User: The target is a CopC domain-containing protein.

Target sequence: MRAKLLAIGTGIGLALAATGAMAHPKLTSAVPAADGAERAASPTKEIRLNFSEGVIAKFSGLELRDESGKSIATGTPAADPKDKKQLVVPLSTPLVAGKYRVIWHVVSEDTHRVKGEYTFTIGN

Starting binder: SVVLNPGQRRRMARLLPRKRRLMRIVQREIRAARKARRRERLEMLYTVLEMTEQAADEMNPDLFQEILEILERRYRRIMAAP

Here is the predicted structure of the unmutated complex.
């Protein structure tokens, strides 16, 4: 029931009721990968979100939480200068082994707001 | 607030008329969408208001121009109608 957060004017229930949504931005992949454990060669100095549409980084972002639900500080989100479909969020320190939750929100270039969440796991 | 050099101030000043024109159109569209009870359209229009005001408040001409260009492209059809 997490879809009840409407802090930025996104009436999630209303949006679902009011529209046969046009192509909304969708999270297509992430680094570290969703549901992944111990993915080889994945960088741990940033979280990279890949979307189906270009995003406007200034109005996009994420919260990172550890398994206990504690918020972990991140750097400023930025779009990849070579691919505006990628939101890049730097980490000041590498993540220790454990499970993490990403709670993200984006505004696409066609002004759709979308939010979601997923988890990933960093292996020992 | 950011301190702008004279060139940046001139760029901001040139962007304000474009913001005003866009905001008149968006406010008209909000009134119509509210009357027609088009909830997704209202959400998108309020997003436009938020983006435009935040871009202007940051006093960053590059960001402001980028946001205006995105929004003007999206609303070009309406802005060009008689």
């Amino acid at each position: 029931m997490r879809a009840k957060l409407l802090a930025i004017g996104t009436g999630i229930g209303l949006a679902l009721a009011a529209t046969g949504a046009m192509a909304h931005p969708k999270l297509t992949s992430a680094v570290p990968a969703a549901d992944g454990a111990e993915r080889a060669a994945s960088p741990t100095k940033e979280i990279r979100l890949n979307f189906s549409e270009g995003v406007i980084a200034k109005f996009s972002g994420l919260e990172l939480r550890d398994e206990s639900g504690k918020s972990i500080a991140t750097g400023t989100p930025a779009a990849d200068p070579k691919d505006k479909k990628q939101l890049v969020v730097p980490l000041s320190t590498p993540l220790v082994a454990g499970k993490y939750r990403v709670i993200w929100h984006v505004v696409s270039e066609d002004t759709h707001r979308v939010k979601g969440e997923y988890t990933f796991t960093i292996g020992n | 607030s950011v301190v702008l050099n004279p060139g940046q101030r001139r760029r901001m000043a040139r962007l304000l008329p474009r913001k005003r024109r866009l905001m008149r159109i968006v406010q008209r569209e909000i009134r119509a969408a509210r009357k027609a009870r088009r909830r997704e359209r209202l959400e998108m229009l309020y997003t436009v208001l938020e983006m435009t005001e935040q871009a202007a408040d940051e006093m960053n001409p590059d960001l402001f121009q980028e946001i205006l260009e995105i929004l003007e492209r999206r609303y070009r059809r309406i802005m060009a109608a008689p």

All structures and binding changes here come from a model's predictions, not from measurements.

In the first round, is the K19L, T47V, R74Q variant a poorer binder than the starting design?

Model: No, it is predicted to bind better and becomes the running best. On binder helix 2, Val47 gives up threonine's hydrogen bond to target Arg113 but packs against target Val107 and Thr111 as well as Arg113, which may suit a nonpolar side chain. On helix 3, Gln74 still touches target Asp110, without arginine's hydrogen bond to its backbone. Position 19, on helix 1, has no lasting contact either way. The pose shifts, and binder Glu40 gains a hydrogen bond to target His24. No single swap can take the credit.

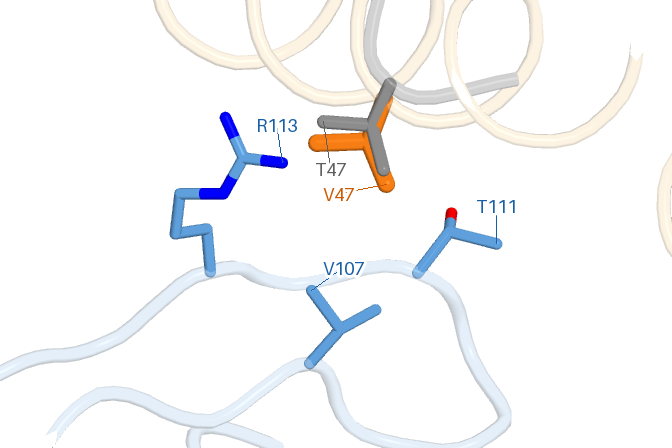
T47V beside target Val107, Thr111 and Arg113, with the old side chain gray, the new one orange and target residues blue. Here and below, any dashes link polar atoms that lie close in one sampled model; only those that persist from model to model count as bonds in the text.

User: Do M51F and I78V make this a better binder?

Model: No, a far worse one in the prediction, with no reliable placement on the target. Binder Met51, on helix 2, rests against target Ile56 and Phe59, where a rigid ring may fit less well than a flexible chain. Binder Ile78, on helix 3, has no steady contact, but its swap could contribute.

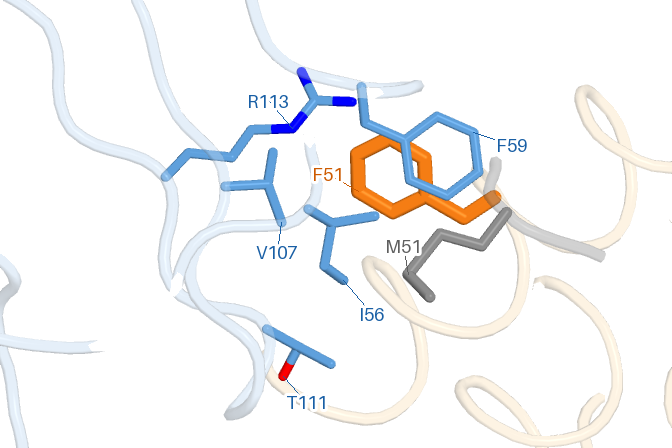
M51F with target Ile56, Phe59 and Val107.

User: We are deciding which designs to keep, so should the M44F, V47F, E58K variant bind worse than the running best?

Model: Yes, it is expected to bind far worse, and its pose is uncertain. Along helix 2, Met44 touches target His112, Val47 sits against the target's strands, and Glu58 forms a salt bridge with target Lys58. The two rings may crowd the interface, while the new lysine would face a like charge.

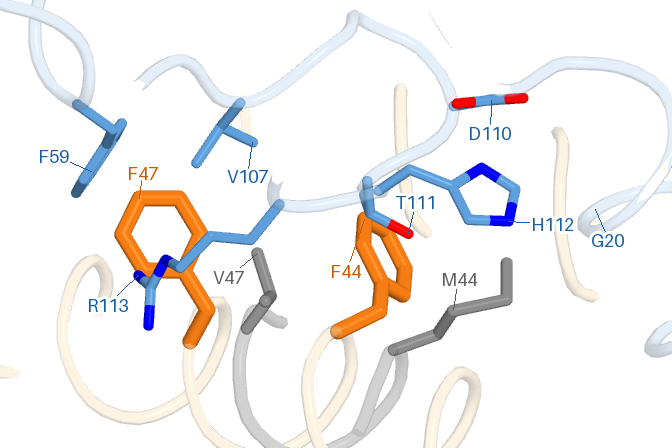
V47F and M44F with target Val107, Thr111, His112 and Arg113.

User: Do R41N, E50Y and P82Y cost us anything in binding?

Model: Yes, predicted binding drops, and the model cannot place the binder with confidence. Tyrosine cannot keep the salt bridge from Glu50, on binder helix 2, to target Arg113, which is one possible cause. Binder Arg41, on the same helix, and the terminal Pro82 have no stable contacts to lose.

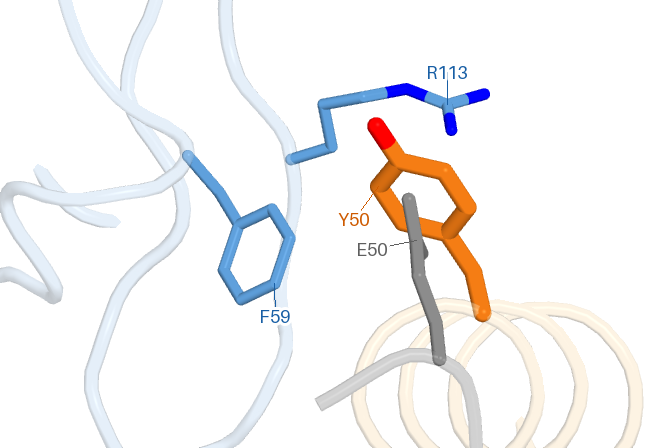
E50Y with target Phe59 and Arg113.

User: Would you expect M51L and Q74R to help the binder engage the target?

Model: No, they are expected to hinder it greatly, leaving no dependable pose. Branched leucine may not reproduce methionine's fit against target Ile56 and Phe59. Arg74 restores the starting residue beside target Asp110, and the two effects cannot be separated.

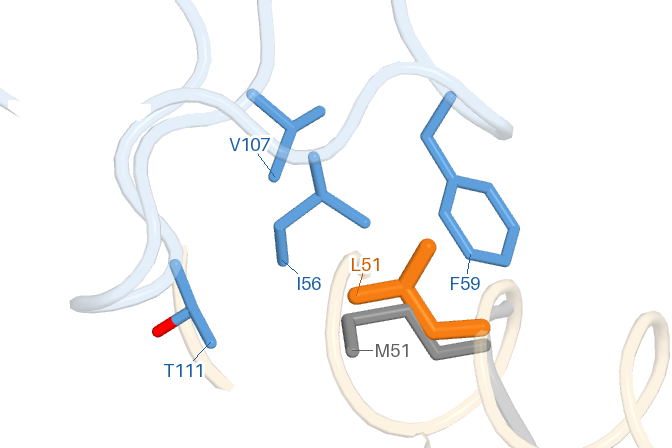
M51L overlaid on the earlier pose, with target Ile56 and Phe59.

User: Is the R38K, M51L, Q74E variant a poorer binder than the running best?

Model: Yes, it is modelled as far poorer, with its placement unresolved. Leucine again replaces the methionine lying against target Ile56 and Phe59, and Glu74 would put a negative charge beside target Asp110. Either could hurt. Binder Arg38, on helix 2, has no regular target partner.

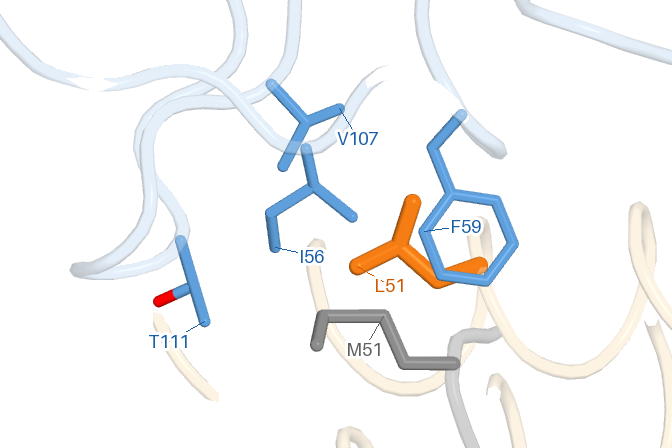
M51L with target Ile56, Phe59, Val107 and Thr111.

User: Do M51E and A80L make this a better binder?

Model: No, the prediction is much worse and gives no trustworthy pose. Glu51 would bring a charge against the target's hydrophobic Ile56 and Phe59, which is probably costly. Binder Ala80, late in helix 3, makes no steady contact.

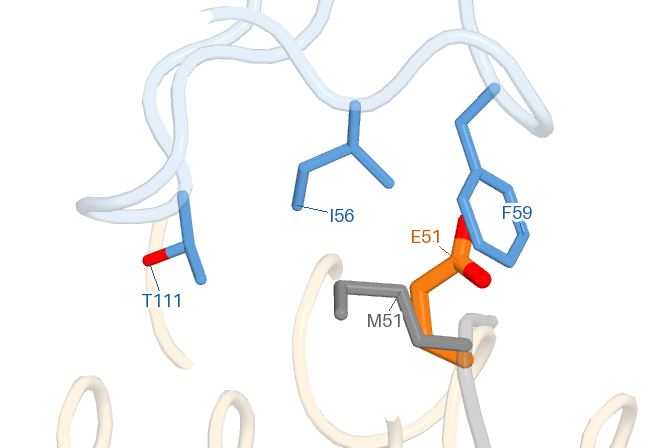
M51E with target Ile56, Phe59 and Thr111.

User: Should the V47A, E58D, I78F variant bind worse than the running best?

Model: Yes, far worse by the model's estimate, with no clear binding arrangement. Alanine offers less surface to target Val107, Thr111 and Arg113. Aspartate keeps the charge of binder Glu58 but may be too short for the salt bridge to target Lys58. Binder Ile78 has no lasting contact, so the part its swap plays is unclear.

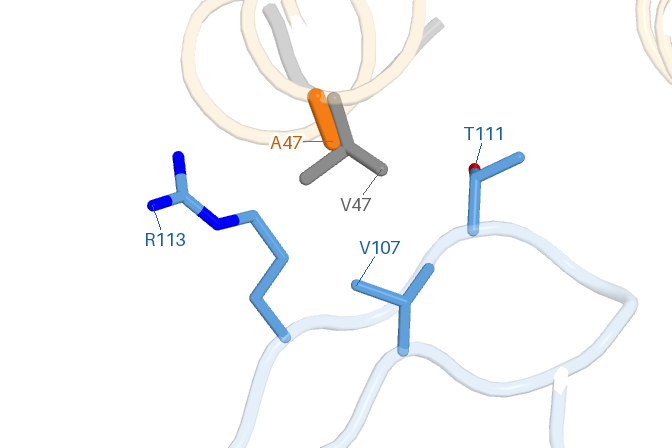
V47A with target Val107, Thr111 and Arg113.

User: Do A55E and Q74N cost us anything in binding?

Model: Yes, a large loss is predicted, and the pose is in doubt. Asparagine shortens the side chain that touches target Asp110. Binder Ala55, on helix 2, has no steady target contact, though a larger, charged residue there might disturb nearby packing.

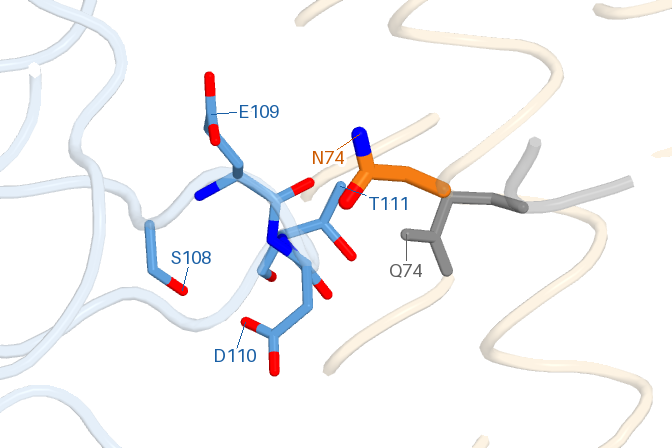
Q74N with target Ser108, Glu109, Asp110 and Thr111.

User: Would you expect V47Y alone to help engagement?

Model: No, it is predicted to hinder engagement severely, and no convincing pose emerges. This round isolates binder position 47. Valine fits against target Val107, Thr111 and Arg113, and tyrosine's ring is probably too bulky for that spot.

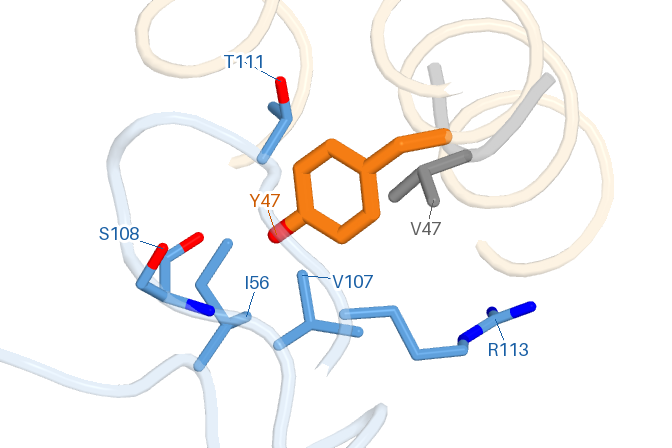
V47Y with target Val107, Thr111 and Arg113.

User: Is the P17A, N60T variant a poorer binder than the running best?

Model: No, it is predicted to be better, and both swaps carry forward. Neither binder position 17, on helix 1, nor 60, in a loop, holds a target contact before or after, so the effect may be indirect. As the pose shifts, binder Met51 trades target Ile56 for Val107, binder Ile67 meets target Lys58, and binder Gln74 reaches target Ile56. Binder Glu40 loses its hydrogen bond to target His24, and binder Val48 eases off target Thr111.

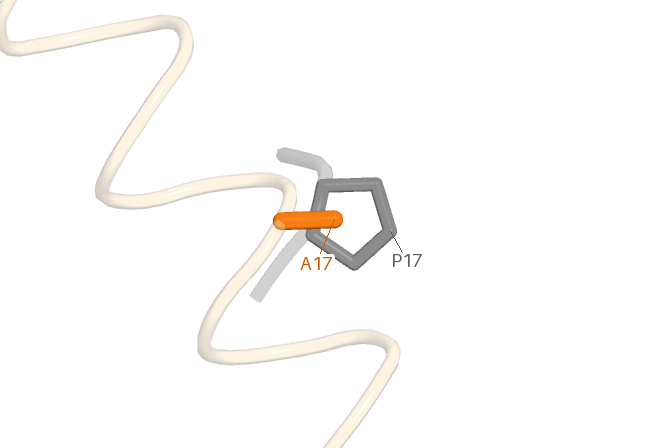
P17A, with no target residue close enough to draw.

User: Do E43D and Q74R make this a better binder?

Model: No, a far worse one is predicted, without a reliable pose. Binder Gln74 now lies against target Ile56 and hydrogen bonds to target Thr111 and the backbone of Glu109. The longer arginine may not fit that arrangement. Binder Glu43, on helix 2, only grazes target His24 and His112, though its swap cannot be ruled out.

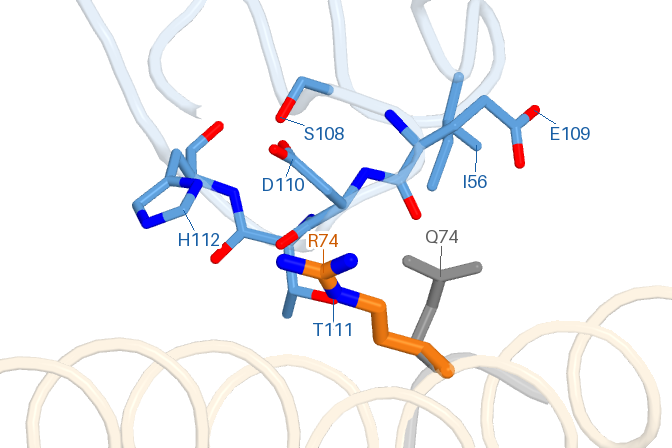
Q74R with target Ile56, Glu109, Asp110 and Thr111.

User: As we choose what to keep, should the V47S variant bind worse than the running best?

Model: Yes, it is expected to bind far worse. Ser47 touches target Thr111 and Arg113, as valine does, and even adds a hydrogen bond to the Thr111 backbone. The pose shifts, however: binder Arg73 loses a salt bridge to target Glu109, and binder Ile70 moves from target Ile56 to Lys58. Binder Glu43 and Glu50 gain packing against target His112 and Arg113, respectively. These gains apparently cannot make up for valine's nonpolar surface and the lost contacts.

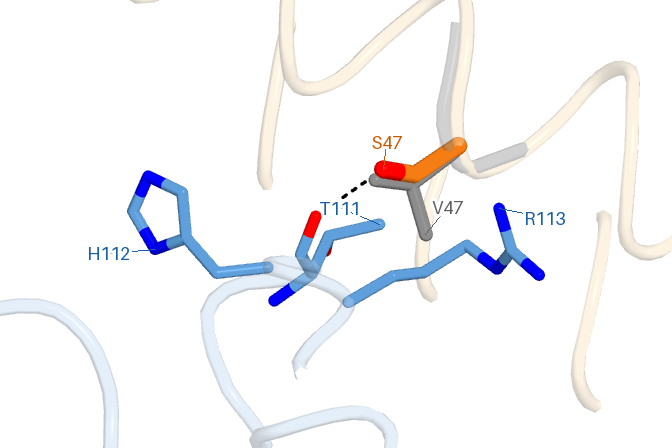
V47S with target Thr111, His112 and Arg113.

User: Do E40A and M44E cost us anything in binding?

Model: Yes, computed binding falls sharply, and the placement becomes uncertain. On helix 2, Glu40 hydrogen bonds to target His112, while Met44 lies against target Thr111 and His112. Alanine cannot make that bond, and glutamate is probably a poor substitute for methionine's nonpolar packing.

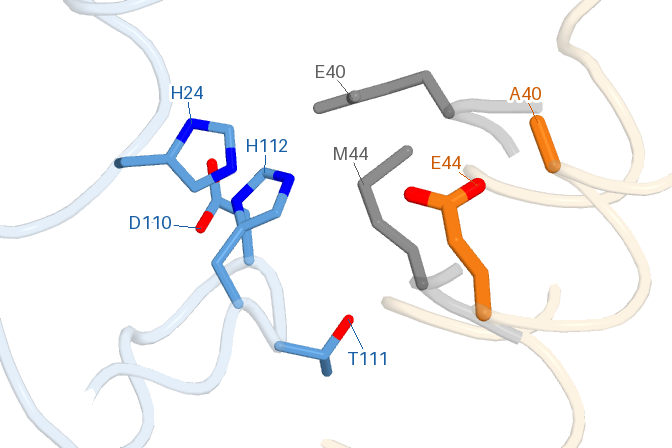
M44E and E40A with target His24, Thr111 and His112.

User: Would you expect M44V, V48T and Q74R to help engagement?

Model: No, the model expects them to hinder it greatly and finds no dependable pose. Valine may be too short to reach target His112 as Met44 does, threonine adds polarity where binder Val48 brushes target Thr111, and arginine may disrupt Gln74's hydrogen bonds. Each variant restoring Arg74 so far fares badly, but always alongside other swaps.

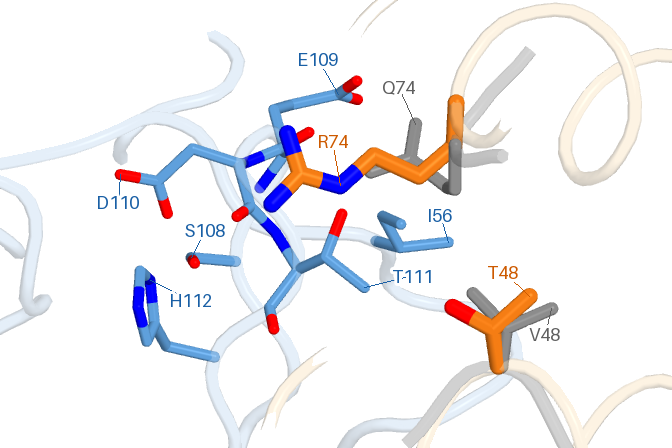
Q74R and V48T with target Ile56, Glu109, Asp110 and Thr111.

User: Is the E43Q variant a poorer binder than the running best?

Model: No, it is predicted to be about equivalent, and the swap is not kept. Binder Glu43 only skims target His24 and His112, and Gln43 has no steady contact, so this charge seems to matter little.

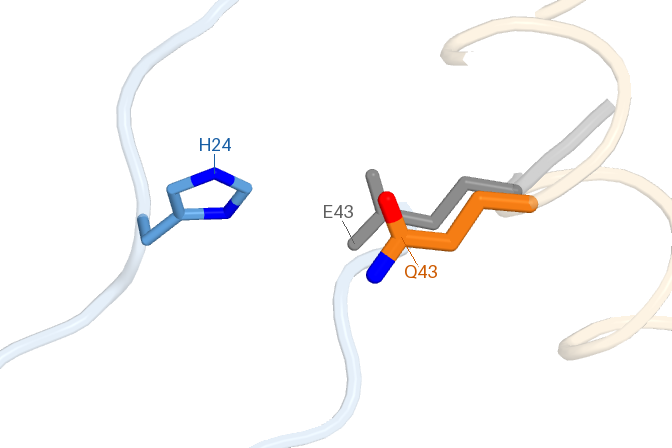
E43Q with target His24.

User: Does A36P make this a better binder?

Model: Yes, a far better one in the prediction, and it becomes the running best. Position 36, on helix 2, has no lasting target contact with either side chain. The pose shifts so that binder Val48 nestles against target Phe59, Val107 and Thr111. Meanwhile binder Met44 and Val47 leave target Thr111, and binder Glu50 loses its salt bridge to target Arg113. Proline restricts the backbone and may change how the helix meets the target, but the contacts do not establish the cause.

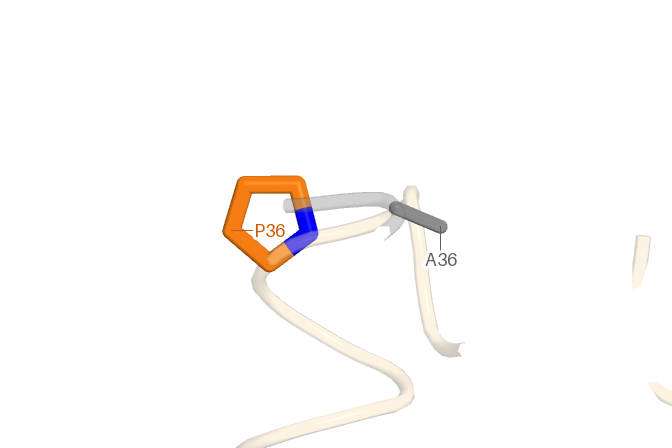
A36P, with no target residue near enough to show.

User: Should the V47M, E58L variant bind worse than the running best?

Model: Yes, it is expected to bind far worse, with no well-defined pose. Leucine cannot form binder Glu58's salt bridge to target Lys58, and methionine may be too long where binder Val47 meets target Arg113. Either or both could be responsible.

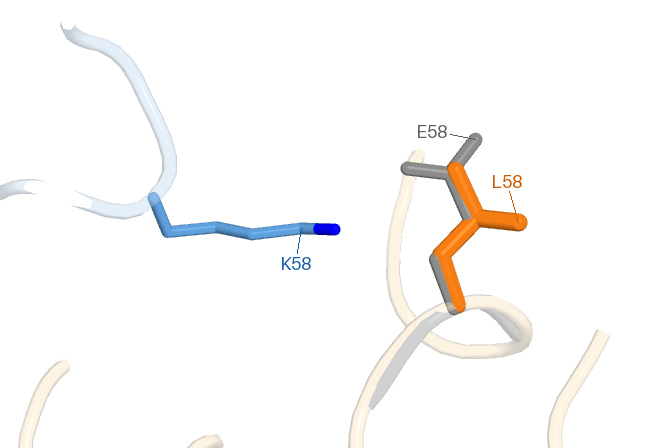
E58L with target Lys58.

User: Which design comes out best overall?

Model: The one carrying P17A, K19L, A36P, T47V, N60T and R74Q. It is predicted to bind far better than the start, and its interface is modelled with confidence.

Final binder: SVVLNPGQRRRMARLLARLRRLMRIVQREIRAARKPRRRERLEMLYVVLEMTEQAADEMTPDLFQEILEILERQYRRIMAAP

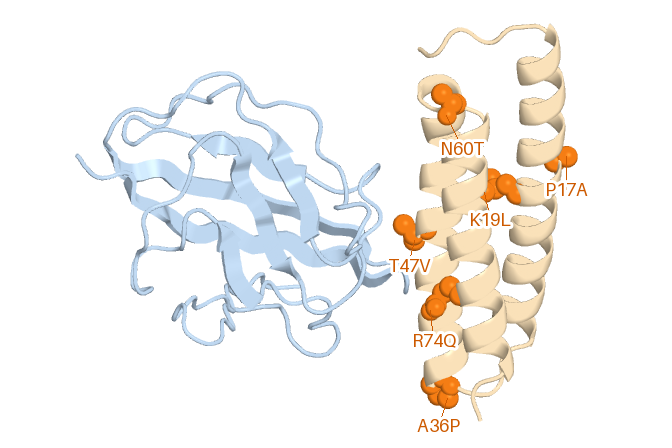
The whole final complex, with the target pale blue, the binder pale orange and side chains that differ from the start as orange spheres.

User: What does this target want from a binder?

Model: The predictions favor a nonpolar center on binder helices 2 and 3, built around target Phe59. Binder Val48, Met51, Thr52 and Ile67 all touch that residue, with Val48 also reaching target Val107 and Thr111, and Ile67 reaching target Ile56 and Lys58. To one side, binder Met44 meets target His112 and binder Val47 meets target Arg113. Binder Met59 and Ile70 add packing against target Lys58 and Glu109, respectively.

Around this center, they favor binder glutamates at 58 and 66, paired with target Lys58 and Lys84, and a neutral glutamine at 74 that hydrogen bonds to the backbone of target Asp110. Residues without target contacts can matter too, as binder Pro36 shows.

The clearest predicted preference at the interface is for a compact, nonpolar valine at binder position 47, where tyrosine and serine each do great harm alone. The predictions also argue against replacing binder Met44, Met51, Glu58 or Gln74, even with similar side chains, although that evidence comes from combined swaps.